User: Which surface of the YjbQ family protein from Thermoprotei does this nanobody cover?

Target: MPLGLRLARLTLDSPGYTAEDLTPAVLGLIRRQRLTNGVVTLYAASPGTAVVLIEYEPELLKDLEELIASLGGRSPVVSEALLGKEASAPVVRGSLETGRFKNFVFIDLSRSPGEKEVVAVLEGVFEGG

Starting nanobody: QVQLVESGGGLVQAGDSLRLSCAASGRNLRPLAMAWFRQAPGKEREFVAAIRGRKGNTYYADSVRGRFTISKDNAKNTVNLRMNSLKSEDTAIYYCAASHYSLDLDDISEDDFDYWGQGTQVTVSS

Predicted complex (target, then binder):
């Protein structure tokens, strides 16, 4: 089976300074593109945003926010660099292998409401094409 | 914890018009994609109409193009479907769907939507 590449751009309407679980979107893309074995990568394309693999749990996300604020201060550029712009997880037999208690979490560190973009890259073997 | 509630369904005669509404409630939901799907008895659920993105680009199935109009009220987080010139073939349960994100893909898939309503029945008698 030849290796393929699929790209999709997700746009979110962020209120600013928020976190959003993108795991449902990733699962939807895996299903509609029929990715069977490979990797999914999300890249936070908008300034002041990041994507991390973490449990989508309020206390944990609050702890992360507090740590990032103490390290990056008032610099969204430094803070997004500390969190990271991308996260990846394998897909095995059509199943997303993020590990136990891990979700693709989009984090908007900006206080600028508006449209934010995430690029999804699917690489691997696609059933039927 | 987002709930979609459809309203406006009912029994009408062929040639009539009907307006469906779908309201989103729960968390601070700002959906960038909302759609209507329908399922007739004994058939698979099919796409009807969608509205995606900040600009509100609209998409329609060929079977309803020119007769149905989808619109969105961002202040109320509602989507409406005005159905004109109804036919018996439009009889179905109509489902509202939504997601927080909009995809840049050319087609509309059920897999693009995270939240689904319980549906509202539309019955068109001849």
């Amino acid at each position: 089976m030849p290796l393929g590449l699929r790209l999709a751009r997700l746009t979110l309407d962020s209120p600013g300074y928020t976190a959003e679980d993108l795991t449902p979107a990733v699962l939807g893309l895996i299903r509609r593109q029929r990715l069977t074995n490979g990797v999914v990568t999300l890249y936070a394309a908008s300034p002041g945003t990041a994507v991390v693999l973490i449990e989508y749990e309020p206390e944990l996300l609050k702890d992360l926010e507090e740590l990032i604020a103490s390290l990056g201060g008032r610099s969204p550029v430094v803070s997004e660099a500390l969190l990271g712009k991308e996260a990846s997880a394998p897909v095995v037999r059509g199943s997303l292998e993020t590990g136990r208690f891990k979700n693709f979490v989009f984090i908007d560190l900006s206080r600028s409401p508006g449209e934010k973009e995430v690029v999804a890259v699917l690489e691997g073997v696609f059933e039927g094409g | 914890q987002v709930q979609l509630v459809e309203s406006g369904g009912g029994l009408v005669q062929a040639g009539d018009s009907l307006r469906l509404s779908c309201a989103a409630s729960g968390r601070n939901l700002r959906p960038l994609a909302m759609a209507w799907f329908r399922q007739a008895p004994g058939k698979e659920r099919e796409f009807v109409a969608a509205i995606r993105g900040r600009k509100g680009n609209t998409y329609y199935a060929d079977s309803v193009r020119g007769r149905f109009t989808i619109s969105k009220d961002n202040a109320k987080n509602t989507v409406n479907l005005r159905m004109n010139s109804l036919k018996s073939e439009d009889t179905a349960i109509y489902y509202c769907a939504a997601s927080h994100y909009s995809l840049d893909l050319d087609d509309i898939s059920e897999d693009d939507f995270d939240y689904w309503g319980q549906g509202t029945q539309v019955t068109v008698s001849s």

Expert: It covers a target strand, from Arg9 to Asp13, and a neighboring helix bearing Leu29, Arg31 and Arg32, mostly with its CDR3 loop. Numbering is sequential along each chain, not an antibody scheme. All structures and binding effects here are computed, not measured.

User: What does asparagine in place of Leu32 do? That binder CDR1 leucine touches target Thr11, Leu12 and Asp13.

Expert: Predicted affinity increases, making this the running best. Asn32 hydrogen-bonds to target Glu115, although binder Arg30 loses its salt bridge to target Asp13. An amide probably suits this acidic patch better than a hydrocarbon.

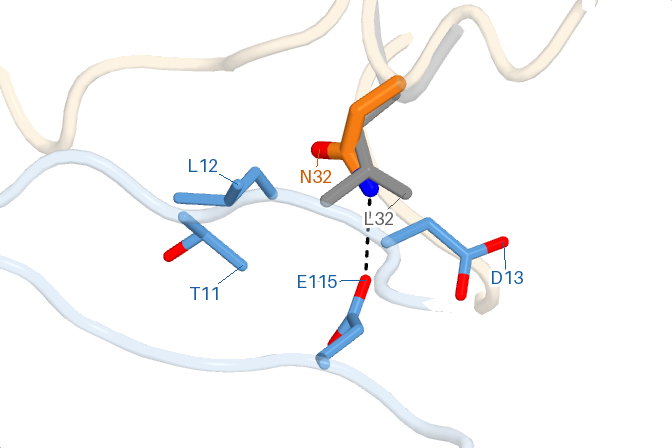
Asparagine in place of Leu32, with the old side chain gray, the new orange, and target Thr11, Leu12, Asp13 and Glu115 blue. Dashes in these pictures mark polar contacts in a single prediction; the text follows the consensus of the predictions, so the two can differ.

User: What about arginine in place of Asn32, histidine in place of Arg54 and phenylalanine in place of Asp107? Asn32 contacts target Glu115, while Arg54 in CDR2 and Asp107 in CDR3 form salt bridges with target Asp13 and Arg32, respectively.

Expert: The design is far less likely to bind, by the model, and has no reliable placement. Removing two charge pairs may be responsible, but no substitution is isolated.

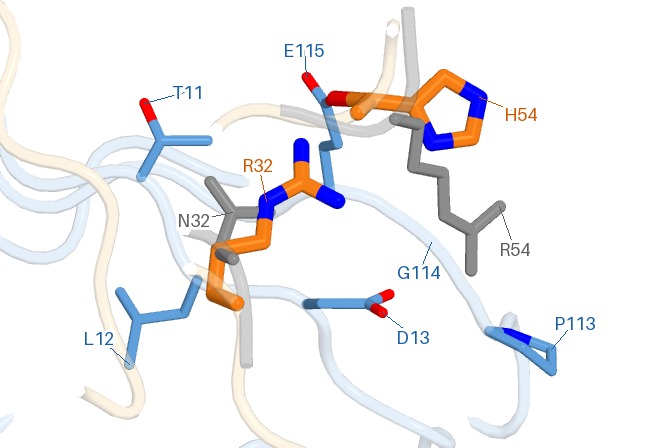
Arginine in place of Asn32 and histidine in place of Arg54, near target Asp13 and Glu115.

User: And leucine in place of Tyr101, which rests against target Leu10 and Ala25?

Expert: That is a large predicted loss, leaving the nanobody's position uncertain. Leucine is hydrophobic too, so the tyrosine's reach or flat ring may be what fits between strand and helix.

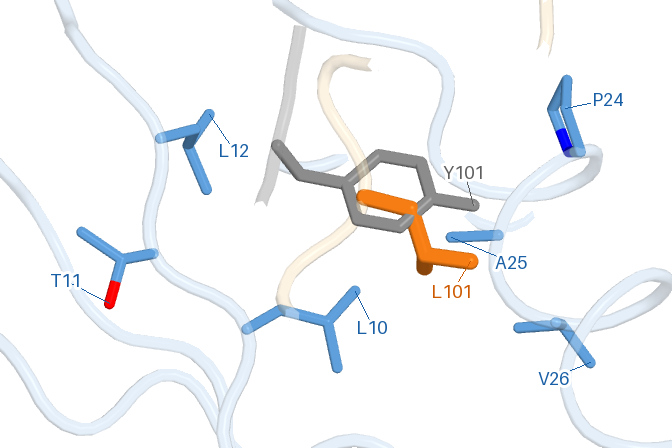
Leucine in place of Tyr101, overlaid on the earlier design's pose, near target Leu10 and Ala25.

User: How do asparagine in place of Arg54 and threonine in place of Ser109 fare? Arg54 meets target Asp13, Gly114 and Glu115; Ser109 grazes target Arg32.

Expert: They come out far behind in the prediction. Asn54 keeps only the Glu115 contacts, and Thr109 remains peripheral. Losing the positive charge beside acidic residues is a plausible cause, though threonine may contribute.

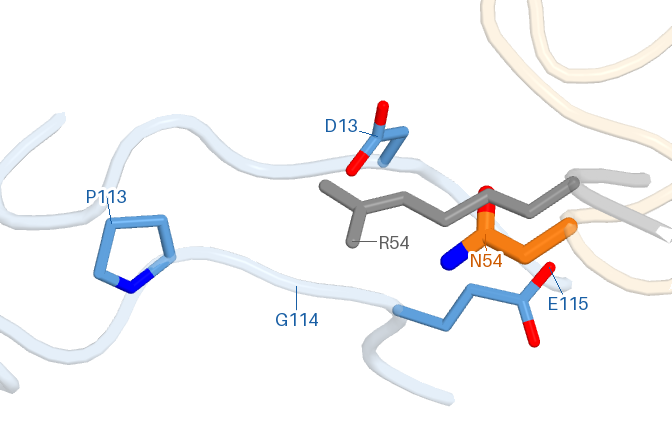
Asparagine in place of Arg54, near target Asp13, Gly114 and Glu115.

User: Consider tyrosine in place of His100 and glutamine in place of Ser102. His100 hydrogen-bonds to target Glu20, and Ser102 pairs backbone to backbone with target Thr11.

Expert: The combination is computed to be strongly unfavorable. No dependable complex emerges, so contacts cannot show which substitution matters.

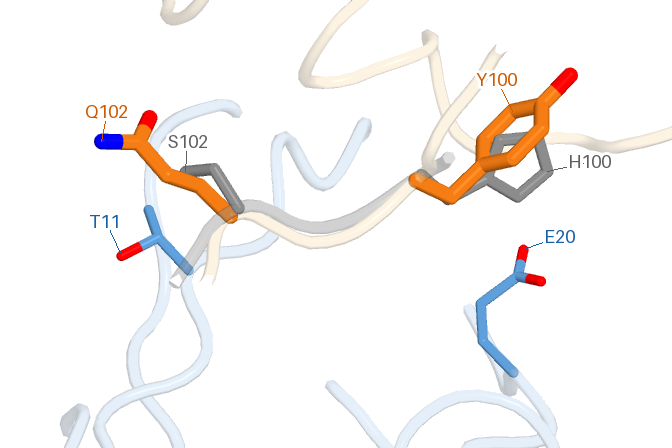
Tyrosine in place of His100 and glutamine in place of Ser102, with target Thr11 and Glu20.

User: What about just threonine in place of Ser102, at that backbone pairing with target Thr11?

Expert: Predicted affinity decreases sharply. The pairing survives, but binder Asn32 and Asp104 lose hydrogen bonds to target Glu115 and Arg9, respectively, while CDR1 gains other contacts. Threonine's branch close to the backbone may shift how the loop sits.

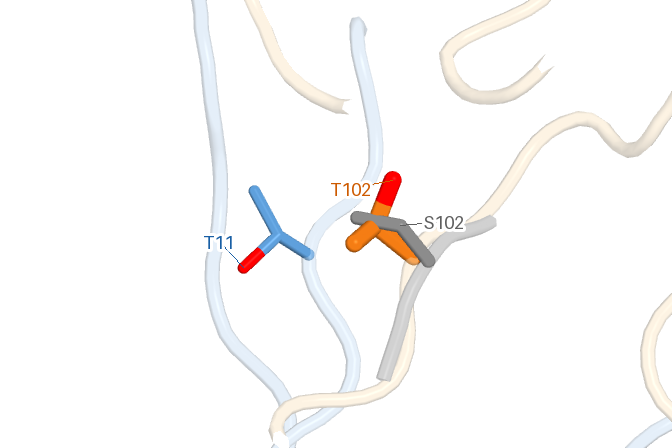
Threonine in place of Ser102, beside target Thr11.

User: And glutamate in place of Ser109, which only brushes target Arg32?

Expert: It falls far behind in the prediction. Glu109 gains a salt bridge to that arginine, but binder His100 loses its hydrogen bond to target Glu20, and binder Asp111 leaves target Gly28. With binder Asp107 and Asp112 already pairing with the arginine, another acid may overcrowd the site with negative charge.

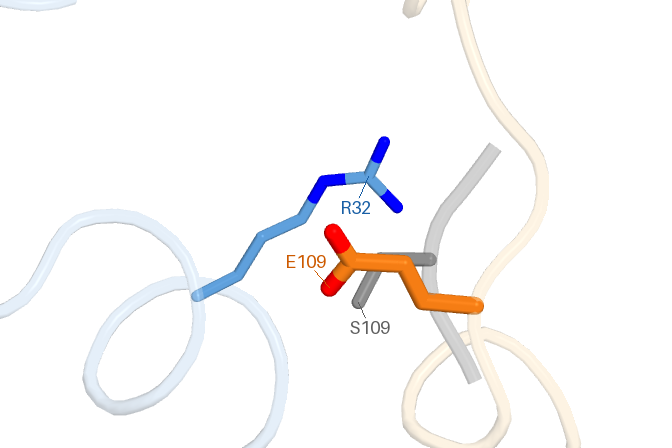
Glutamate in place of Ser109, beside target Arg32.

User: What happens with arginine in place of His100 and glutamate in place of Asp114? His100 hydrogen-bonds to target Glu20; Asp114 scarcely reaches target Pro24.

Expert: There is a predicted gain, and both join the running best. Arg100 forms a salt bridge with Glu20, while Glu114 stays marginal. The new charge pair seems the likelier cause, although the two substitutions are not separated.

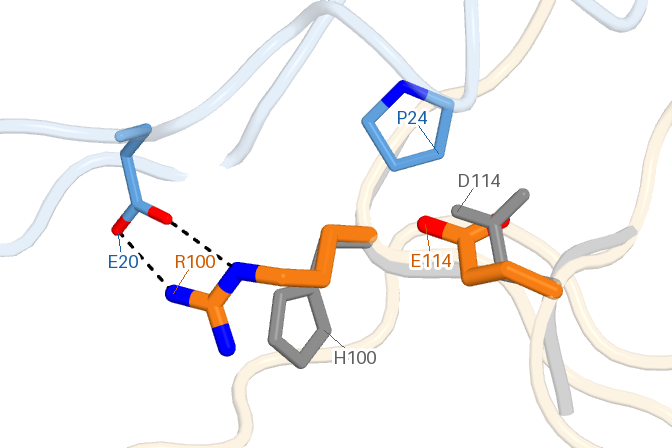
Arginine in place of His100 and glutamate in place of Asp114, with target Glu20 and Pro24.

User: How about tyrosine in place of Asn32, aspartate in place of Leu103 and phenylalanine in place of Leu105? On the target, the asparagine touches Thr11, Leu12 and Glu115, the first leucine Leu10 and Leu29, and the second Ala8 and Arg32.

Expert: By the model, this design is much less likely to bind. It finds no settled arrangement. Burying aspartate's charge against two leucines is probably costly, but either aromatic substitution could also contribute.

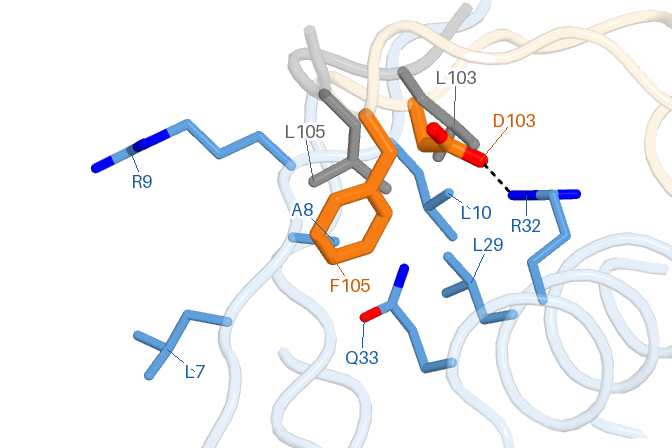
Phenylalanine in place of Leu105 and aspartate in place of Leu103, near target Ala8, Leu10, Leu29 and Arg32.

User: And leucine in place of Pro31, alanine in place of Ser99 and phenylalanine in place of Leu105? Only Leu105 has steady contacts, with target Ala8 and Arg32.

Expert: This comes out ahead in the prediction, and all three enter the running best. Phe105 keeps those contacts and adds target Leu29 and Gln33, suggesting that the larger ring fills the space between strand and helix. Leu31 and Ala99 make no lasting target contact, but could influence loop shape.

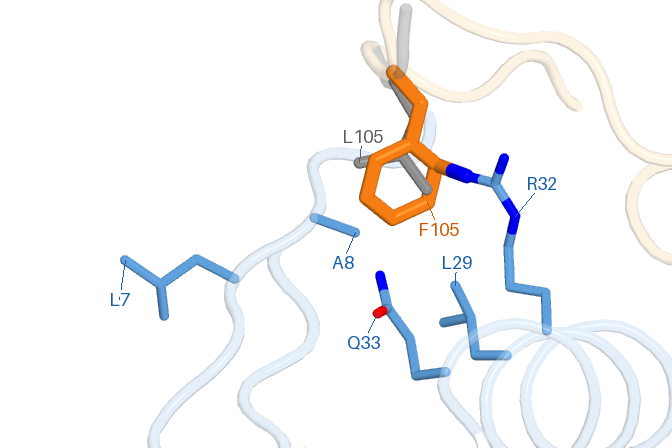
Phenylalanine in place of Leu105, among target Ala8, Leu29, Arg32 and Gln33.

User: What does arginine in place of Tyr101 do, where the ring lies against target Leu10 and Ala25?

Expert: It brings a large predicted loss. Arg101 touches target Leu12 and Ala25 but leaves Leu10, and several contacts elsewhere disappear. A flexible, charged chain probably replaces the ring poorly on this nonpolar patch.

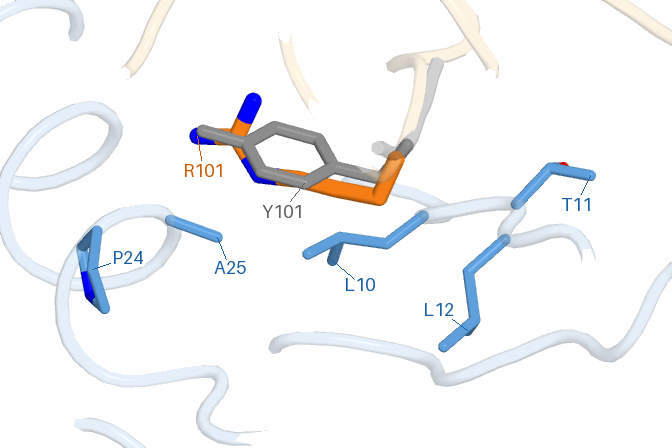
Arginine in place of Tyr101, near target Leu10, Leu12 and Ala25.

User: Consider histidine in place of Ser102 and methionine in place of Asp104. The original residues pair with the backbone of target Thr11 and Arg9.

Expert: Predicted affinity is about unchanged, so the running best stands. Both backbone pairings persist; binder Asn32 moves its bonding to target Thr11, and contacts with target Glu115 are lost. Main-chain bonding may explain why such different side chains are tolerated.

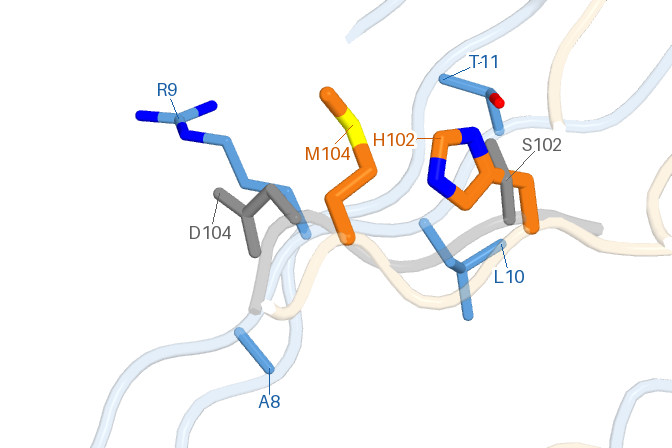
Histidine in place of Ser102 and methionine in place of Asp104, along target Ala8 to Thr11.

User: And lysine in place of Ile108, which has only a glancing contact with target Arg32?

Expert: That is computed to be highly unfavorable. Lys108 has no consistent target partner, while binder Tyr101 leaves target Leu10 and binder Phe105 leaves target Gln33. The isoleucine may support the loop's own fold, though the contacts do not establish this.

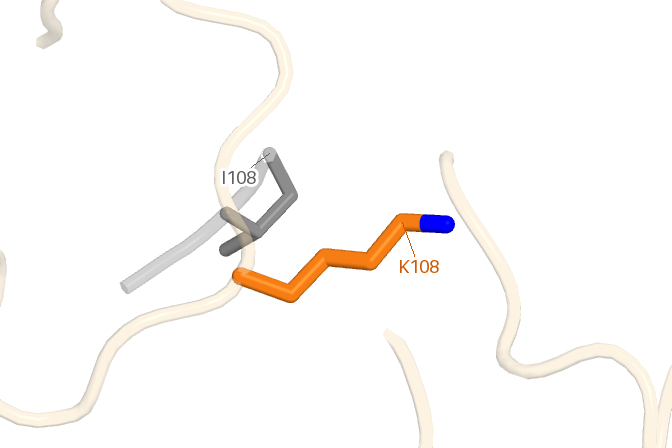
Lysine in place of Ile108, with no target residue near enough to draw.

User: What about glycine in place of Arg54 and proline in place of Ser109? Arg54 still meets target Asp13, Gly114 and Glu115, and Ser109 now rests on target Arg32.

Expert: Predicted affinity decreases greatly. Gly54 retains only a backbone hydrogen bond to Glu115, while Pro109 still touches target Arg32. The missing Asp13 salt bridge is again a suspect, but both substitutions could also alter backbone flexibility.

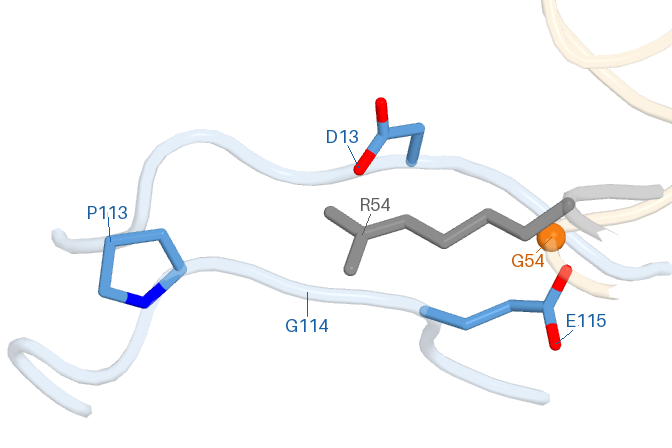
Glycine in place of Arg54, near target Asp13, Gly114 and Glu115.

User: How do histidine in place of Arg100, alanine in place of Leu103 and glutamate in place of Asp107 fare? Arg100 bonds to target Glu20 and Asp21, Leu103 touches target Leu10 and Leu29, and Asp107 pairs with target Arg32.

Expert: They come out roughly level in the prediction and are not kept. His100 and Ala103 hardly reach the target, and Glu107 keeps a backbone hydrogen bond without the salt bridge. Binder Asn28 and Arg30 now engage target Glu20, which may compensate.

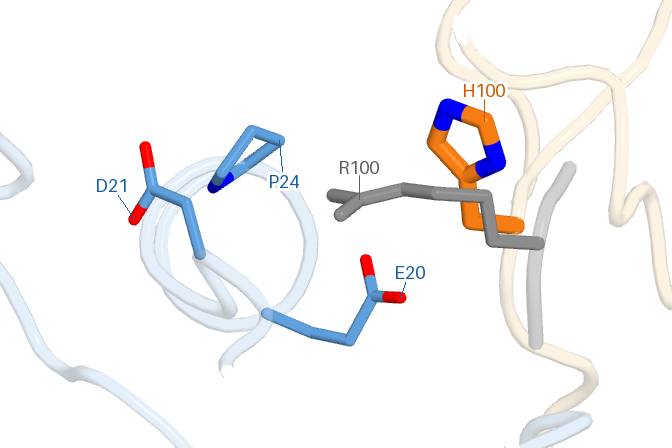
Histidine in place of Arg100, near target Glu20, Asp21 and Pro24.

User: Which design is best overall?

Expert: The one carrying Leu31, Asn32, Ala99, Arg100, Phe105 and Glu114. It is far more likely to bind than the start, by the model, and its interface is confidently predicted.

Final nanobody: QVQLVESGGGLVQAGDSLRLSCAASGRNLRLNAMAWFRQAPGKEREFVAAIRGRKGNTYYADSVRGRFTISKDNAKNTVNLRMNSLKSEDTAIYYCAAARYSLDFDDISEDDFEYWGQGTQVTVSS

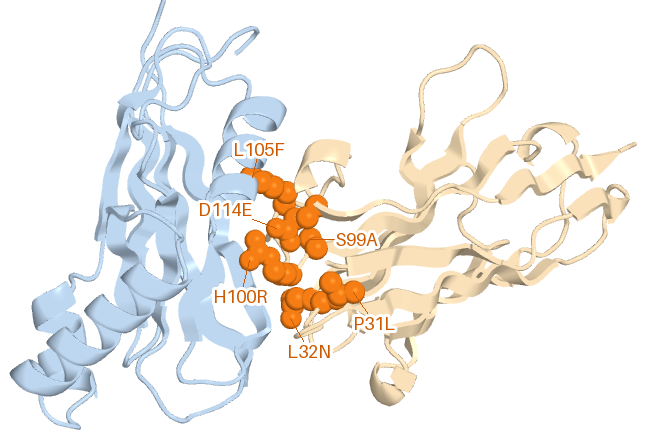
The final complex, with the target pale blue, the binder pale orange and side chains that differ from the start as orange spheres.

User: What does this target want from a binder?

Expert: The predictions favor backbone pairing from binder positions 102 and 104 to the target strand, with tyrosine at 101 and hydrophobic side chains at 103 and 105 covering target Ala8, Leu10, Ala25 and Leu29. Around that core they favor complementary polar groups: binder Asn32 for target Glu115, arginines at 54 and 100 for target Asp13 and Glu20, and aspartates at 107, 111 and 112 for target Arg31 and Arg32. Several of these preferences rest on combined substitutions, and positions 100, 103 and 107 show some latitude.

In the binder, the predictions argue against leucine or arginine at 101, threonine at 102, lysine at 108 and glutamate at 109, even though that glutamate adds a salt bridge. Less certainly, they disfavor removing Arg54 or burying a charge at 103.